Student: The target is a bacterial DUF1569 domain-containing protein: MHNLAELSMGQVNTRTAAHRSLRFESLDALDAELDRIESALAAGGLRTTGNWTVGQIGEHLGKFVRCSYDGFEGGPPWPVRVVFSALFKRLALGDGPVPRGIRLPKKAASLLPGPAVDNREGLKMLRRQLARIRAGEPMLQKSPIFGALTHKQWVHLHLKHAAMHLGFVAYPAQV

The starting minibinder is: MTKREKEIKLLKELIRDVRKNMKSYAKYSASDDWHFSDLIDELMDIFEEYSDKFKEIEESEKAE

Predicted starting complex, target first:
């Protein structure tokens, strides 16, 4: 049991929920998906199949990008980080998808979205941080789990992270 | 024990527990995506436990 709030609220099991297998090869591809989401929100009928709304997904992704620029609060002691990196850094930086349904550690609670996030405001939070990448501002902060990363590696991780979470966004079926 | 000796002992315990948990899950299919995520969550529990333990070493050294 990794998150009691998920169980106590009758939450969706994100490991088995409907989920699109997305892949973003570039920032432009991610921006295009966000454009499609915004259009669907205006038209109505957009849904999410996981535990977060579109706004919550946007805020969470935006917070993560912001921290790669501005720093993460705290982090694990270096021996824990070294062991975890030895196991998983190469897989995380590779071409495979981020697995769905992994819980955020309790000590990273600041990266969780708020309980009530307007859909468009959450997407705006994400877009604001992606604009920093597009403007050429380098992401120089250490990952709290993987340590030092290049700007390109950060972009790769953010695109994979976005693909995993946005896979829970479902467009309305055609009638 | 010195701080360094406590940290080395704890690091050996961390590595042992990671290995033990990975061996206990070796029976599960690596191709099952939700299964792999579950194994990752177990490792994240170990990660949090040992983070607390290493922080306790830092705090006890401050009390001296």
């Amino acid at each position: 049991m990794h998150n009691l709030a998920e169980l106590s609220m009758g939450q969706v099991n994100t490991r088995t929920a409907a989920h699109r297998s997305l892949r973003f090869e570039s920032l432009d591809a991610l921006d295009a998906e966000l454009d499609r989401i915004e259009s669907a929100l205006a038209a109505g009928g957009l849904r999410t199949t996981g535990n977060w709304t579109v706004g919550q997904i946007g805020e969470h992704l935006g917070k993560f990008v912001r921290c790669s620029y501005d720093g993460f609060e705290g982090g694990p002691p270096w021996p824990v980080r070294v062991v975890f990196s030895a196991l998983f850094k190469r897989l995380a930086l590779g071409d495979g998808p981020v697995p769905r349904g992994i819980r955020l550690p309790k000590k990273a609670a600041s990266l969780l979205p708020g309980p009530a996030v307007d859909n468009r405001e959450g997407l705006k939070m994400l877009r604001r941080q992606l604009a920093r990448i597009r403007a050429g501002e380098p992401m120089l902060q250490k990952s709290p789990i993987f340590g030092a990363l290049t700007h390109k590696q950060w972009v790769h991780l953010h695109l994979k992270h976005a693909a995993m979470h946005l896979g829970f966004v479902a467009y309305p079926a055609q009638v | 024990m010195t701080k360094r000796e406590k940290e080395i002992k704890l690091l050996k315990e961390l590595i042992r527990d990671v290995r033990k948990n990975m061996k206990s899950y070796a029976k599960y299919s690596a191709s099952d995506d939700w299964h792999f995520s579950d194994l990752i969550d177990e490792l994240m529990d170990i990660f949090e436990e040992y983070s607390d333990k290493f922080k306790e070493i830092e705090e006890s050294e401050k009390a001296e």

Tutor: All structures and binding changes here come from a computational model assessing predicted interfaces, not from measurement.

Student: What happens in the first trial, L11V/E48L?

Tutor: Predicted affinity is much lower, with no reliable placement of the binder. Its Leu11 grazed the target's Pro79 and Val83, while its Glu48 formed a salt bridge with target Arg103 and a hydrogen bond to the Lys106 backbone. Leucine can make neither bond, but either swap could be responsible.

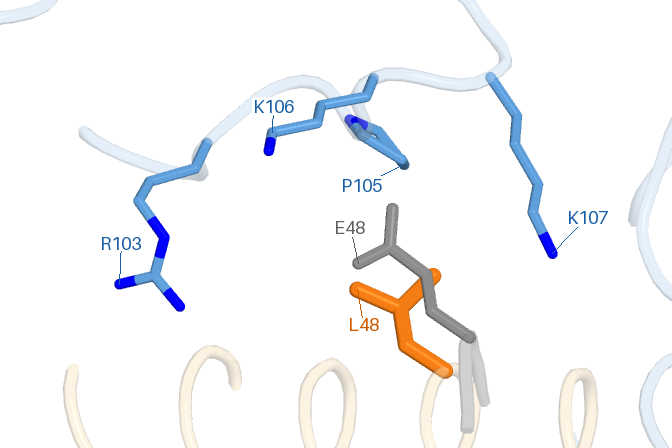
E48L near target Arg103, Pro105, Lys106 and Lys107, with the old side chain gray, the new one orange and target residues blue. These views use one predicted model apiece and draw its polar contacts as dashes; the description keeps to bonds found in a majority of the models.

Student: And L11D alone, in the first helix?

Tutor: It is expected to hurt badly, and the binder's position is again uncertain. A charge probably fits poorly beside the target's nonpolar Pro79 and Val83, and leucine may also support the binder's fold.

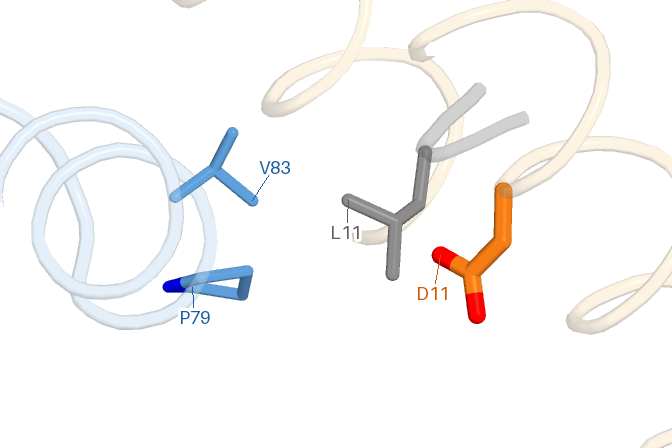
L11D beside target Pro79 and Val83.

Student: What about E48D, in the second helix?

Tutor: Predicted affinity is higher. Aspartate keeps the bonds to target Arg103 and Lys106 and adds close contact with Lys106. The shorter acid may let the helix sit more snugly. This becomes the working design.

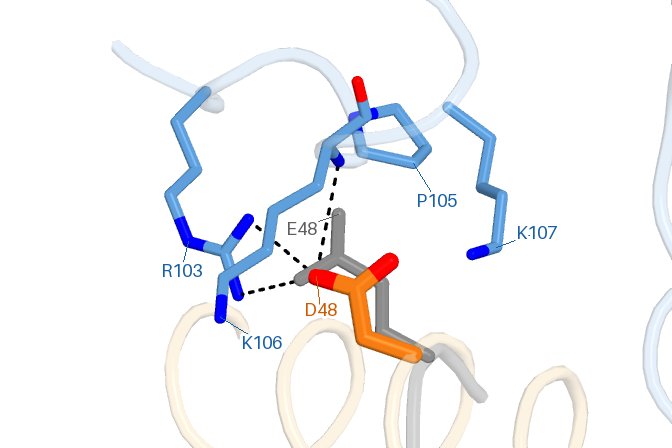
E48D with target Arg103, Pro105 and Lys106.

Student: How does D41Y/K55E compare with that?

Tutor: It is predicted to bind better. Binder position 41 trades a salt bridge with target Arg15 for tyrosine resting against it. At 55, a lysine near the like-charged target Lys107 becomes a glutamate that pairs with it. Relieving repulsion plausibly contributes, though the swaps aren't separated. Both join the working design.

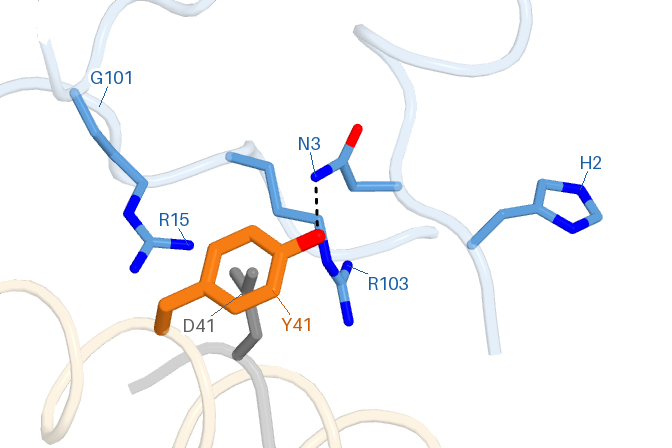
D41Y near target Arg15 and Arg103.

Student: Next, Y50T/F54I?

Tutor: The pair is predicted to be harmful. The binder shifts: its Thr50 meets target Val80 more fully than tyrosine did, but Ile54 loses Val80, keeping Pro77 and Pro79. New contacts with target Trp78 apparently don't compensate.

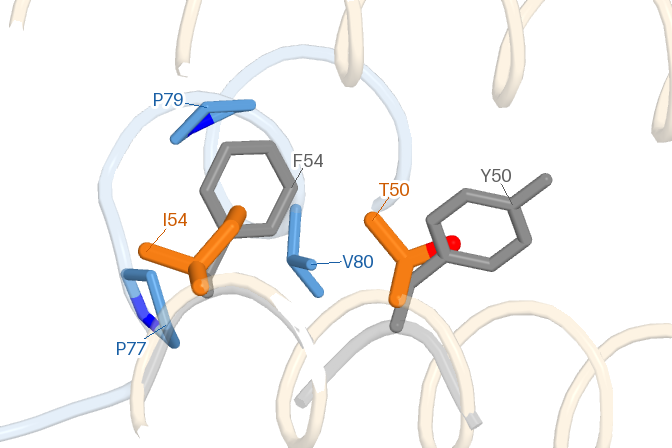
Y50T/F54I near target Pro77, Pro79 and Val80, with the old binder laid onto the new pose.

Student: What does F47L do?

Tutor: Predicted affinity is lower. The binder's Phe47 lay among target Pro76, Val80, Phe84, Pro105 and Ile145. Leucine loses Pro76 and Val80, so it probably underfills this hydrophobic pocket in the current pose.

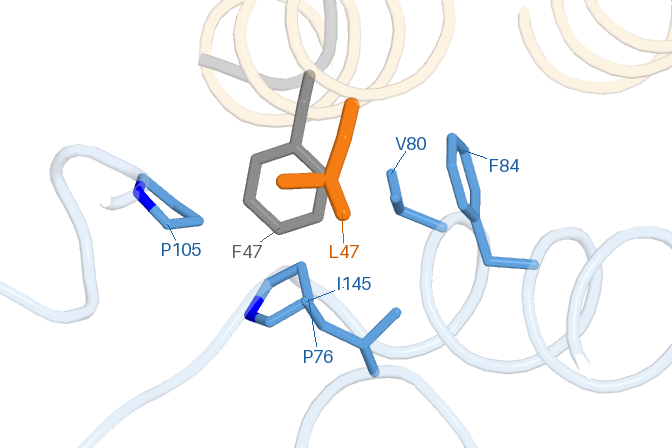
F47L among target Pro76, Val80, Phe84, Pro105 and Ile145.

Student: And M44Q/F54D?

Tutor: Together they are predicted to be harmless, with about the same affinity. The binder's Gln44 stays bonded to target Arg103 and exchanges Pro105 for Ile102, while Asp54 keeps only Pro77. The binder shifts toward target Trp78, perhaps offsetting the losses. The working design stands.

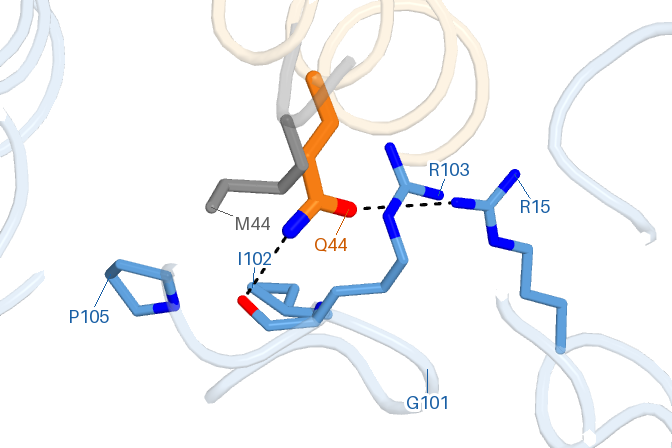
M44Q near target Ile102, Arg103 and Pro105.

Student: What about E49Y?

Tutor: It is expected to hurt. Neither side chain has lasting contact with the target. Elsewhere, binder Asp38 loses its salt bridge to target Arg15, but the contacts offer no direct explanation.

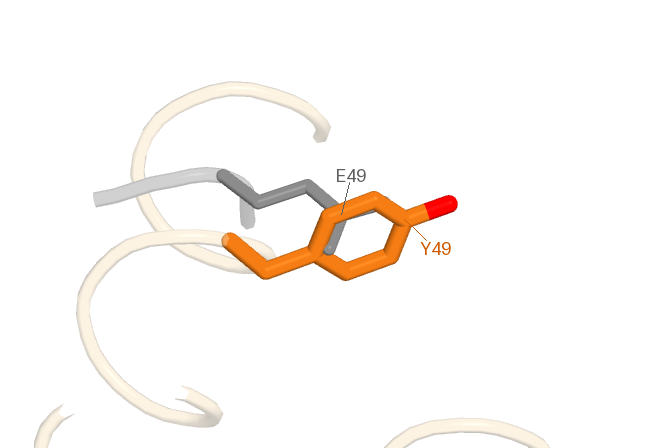
E49Y, with no target residue close enough to draw.

Student: Back in the first helix, V18P?

Tutor: The binder is predicted to bind far worse, with no dependable pose. Its Val18 rested against target Leu87. Proline lacks the backbone hydrogen a helix needs, so it probably disrupts the fold.

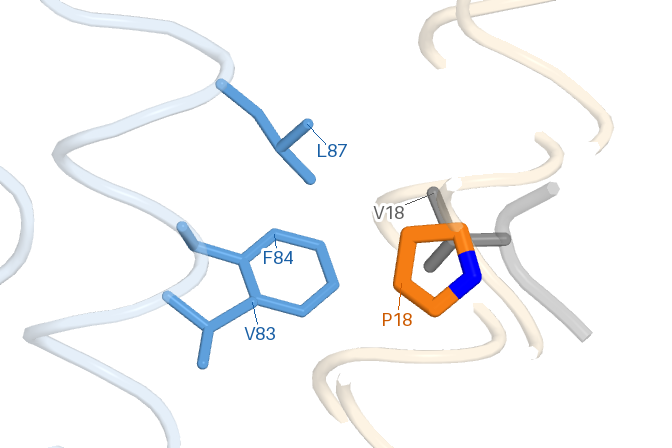
V18P near target Val83, Phe84 and Leu87.

Student: How does L11T/M44Y fare?

Tutor: Predicted affinity is much lower. The binder's Thr11 merely brushes target Pro79, and Tyr44 reaches Ile102 but leaves Pro105. Every design replacing Leu11 has fared badly, suggesting that its hydrophobic bulk matters, although Tyr44 may share the blame.

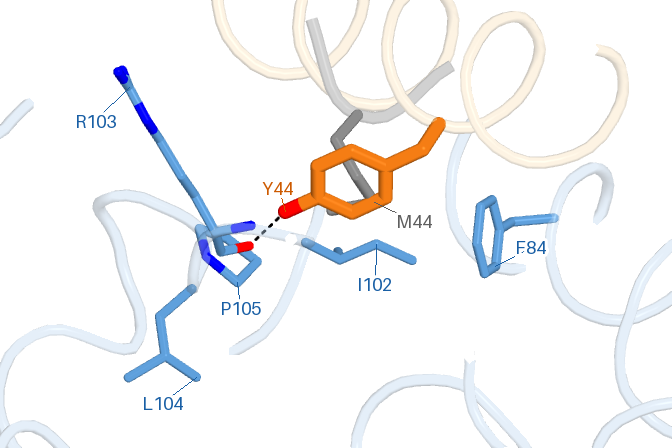
M44Y near target Ile102, Arg103 and Pro105.

Student: And L43Q/F47A/E55N?

Tutor: That combination is predicted to be very harmful. The binder's Gln43 puts a polar group against target Phe84 and Phe88, Ala47 retains only Phe84, and Asn55 gives up the salt bridge to Lys107. Each is a plausible cost.

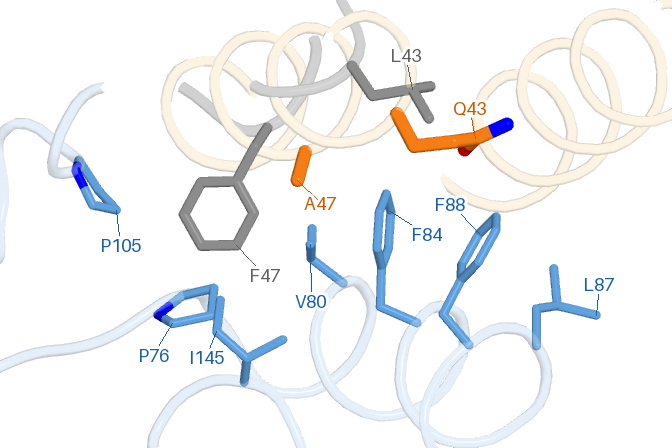
L43Q/F47A near target Val80, Phe84, Phe88 and Pro105.

Student: What about Y41D/F47L?

Tutor: It is predicted to bind worse. The binder's Asp41 regains its salt bridge with target Arg15, while Leu47 misses Val80 and Ile145. F47L alone was also expected to hurt, and restoring the bridge doesn't rescue it.

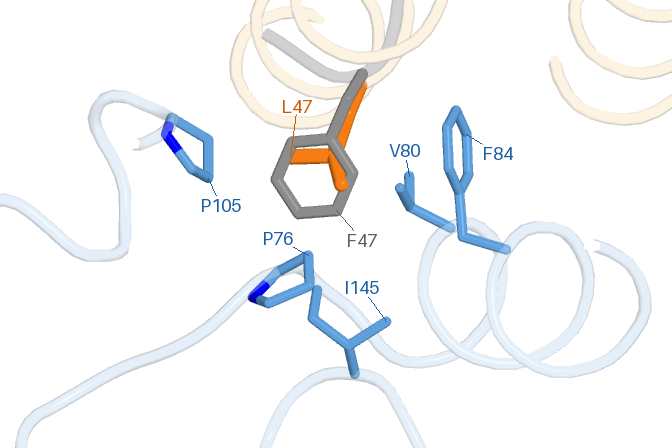
F47L near target Pro76, Val80, Phe84 and Ile145.

Student: Then I46K/Y50E/F54L?

Tutor: These are expected to hurt greatly, and no trustworthy pose emerges. The binder's Ile46 and Tyr50 lightly touched target Phe84 and Val80, respectively, and Phe54 covered Pro77, Pro79 and Val80. Charges bordering that oily surface may be costly, but no swap is isolated.

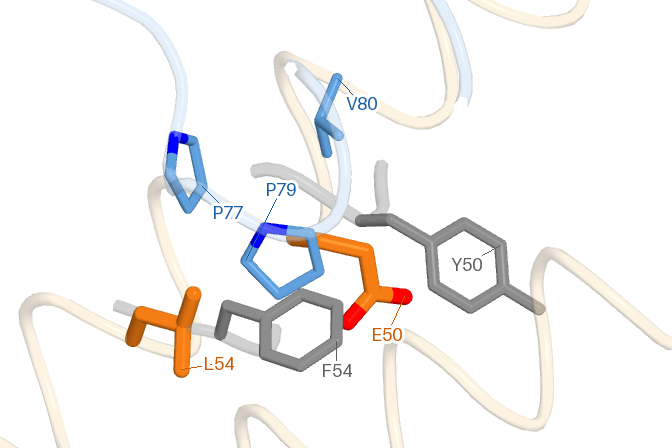
Y50E/F54L near target Pro77, Pro79 and Val80.

Student: What happens with F47L/D48A?

Tutor: Predicted affinity is far lower. The binder moves, setting its Leu47 against target Val80, Val83, Phe84 and Phe88. Ala48 loses the bonds to target Arg103 and Lys106. The drop exceeds that of F47L alone, suggesting that the acid is an anchor.

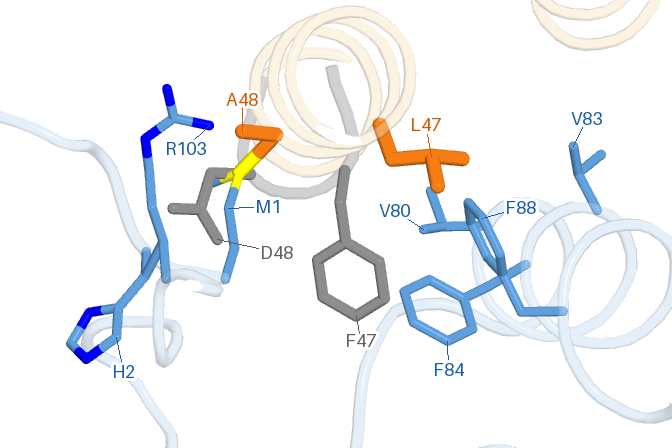
F47L/D48A near target Val83, Phe84, Phe88 and Arg103.

Student: And L14I/F47M/Y50V?

Tutor: This design is predicted to bind much worse, and its placement is unresolved. The binder's Leu14, Phe47 and Tyr50 all bordered target Val80. The replacements remain hydrophobic, so shape may matter, as may the weaker helix preference of isoleucine and valine.

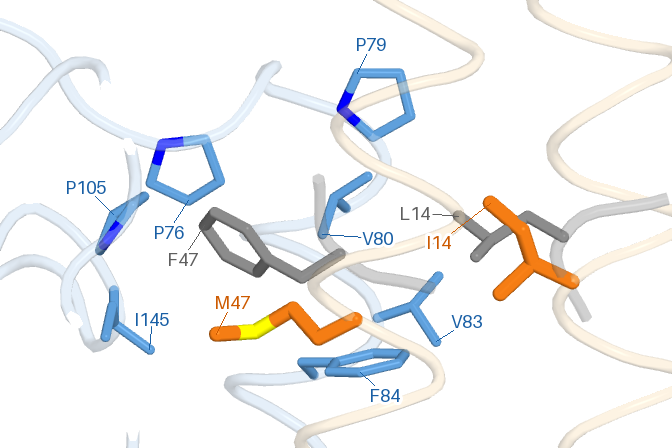
L14I/F47M near target Val80, Val83 and Phe84.

Student: How about L14R/D38L/E55D?

Tutor: The set is predicted to be harmful. The binder's Arg14 leaves target Val80 and Val83, and Leu38 cannot pair with Arg15. Asp55 still bridges to target Lys107, so the other swaps seem the likelier causes.

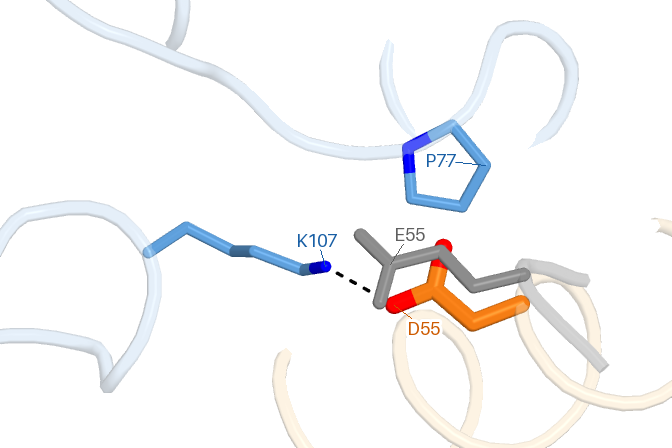
E55D with target Pro77 and Lys107.

Student: What does M44L/F47L/S51Q do?

Tutor: It is expected to help. The binder shifts, and its Leu44 leaves target Arg103 and Pro105 to nestle among Phe84, Phe88, Pro99 and Ile102. Leu47 now meets target Val83, Phe84 and Phe88, while position 51 moves from Pro77 to Val80 and Pro105. Gln51 thus covers surface that Phe47 held, which may explain why leucine is now accommodated. All three enter the working design.

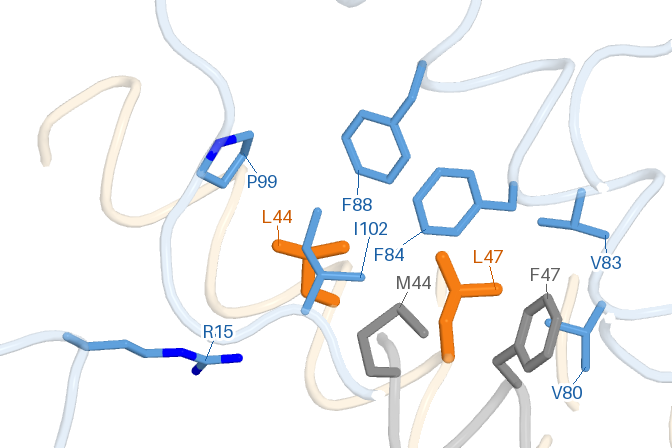
M44L/F47L near target Val83, Phe84, Phe88, Pro99 and Ile102.

Student: And D48A/E49Y on that design?

Tutor: Predicted affinity is lower. The binder's Ala48 loses the salt bridge and backbone hydrogen bond to target Arg103, while Tyr49 again has no lasting contact. E49Y was expected to hurt on its own earlier, so both may contribute.

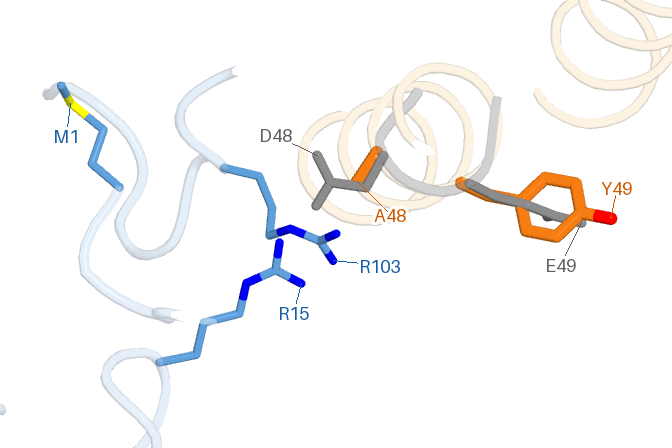
D48A/E49Y with target Met1, Arg15 and Arg103.

Student: Which design is best overall?

Tutor: The one carrying D41Y/M44L/F47L/D48 in place of glutamate, along with S51Q/K55E. Its modelled interface is confident, and it is predicted to bind far better than the start: MTKREKEIKLLKELIRDVRKNMKSYAKYSASDDWHFSDLIYELLDILDEYQDKFEEIEESEKAE

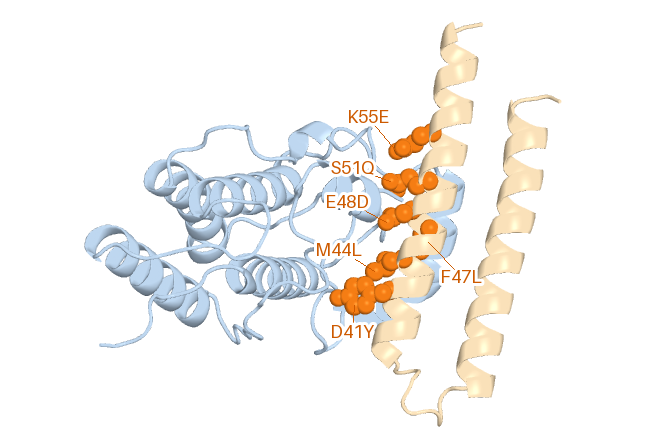
The final complex, with the target pale blue, the binder pale orange and side chains that differ from the start as orange spheres.

Student: So what does this target want from a binder?

Tutor: The predictions favor a hydrophobic face bordered by acids. Binder Leu11, Leu14 and Val18 line the target helix from Trp78 to Leu87, while Ile40, Leu43, Leu44 and Leu47 gather around target Phe88. Position 47 prefers phenylalanine over leucine unless accompanied by Leu44 and Gln51. Binder Phe54 covers target Pro77, Pro79 and Val80, though it seems less essential.

At the edge, the predictions favor aspartate at binder position 48 for target Arg103, and the pairing of Tyr41 near target Arg15 with Glu55 near the target's lysine-rich loop. They argue against proline within a helix, small or charged replacements for Leu11, removing the acid at 48, and tyrosine at 49.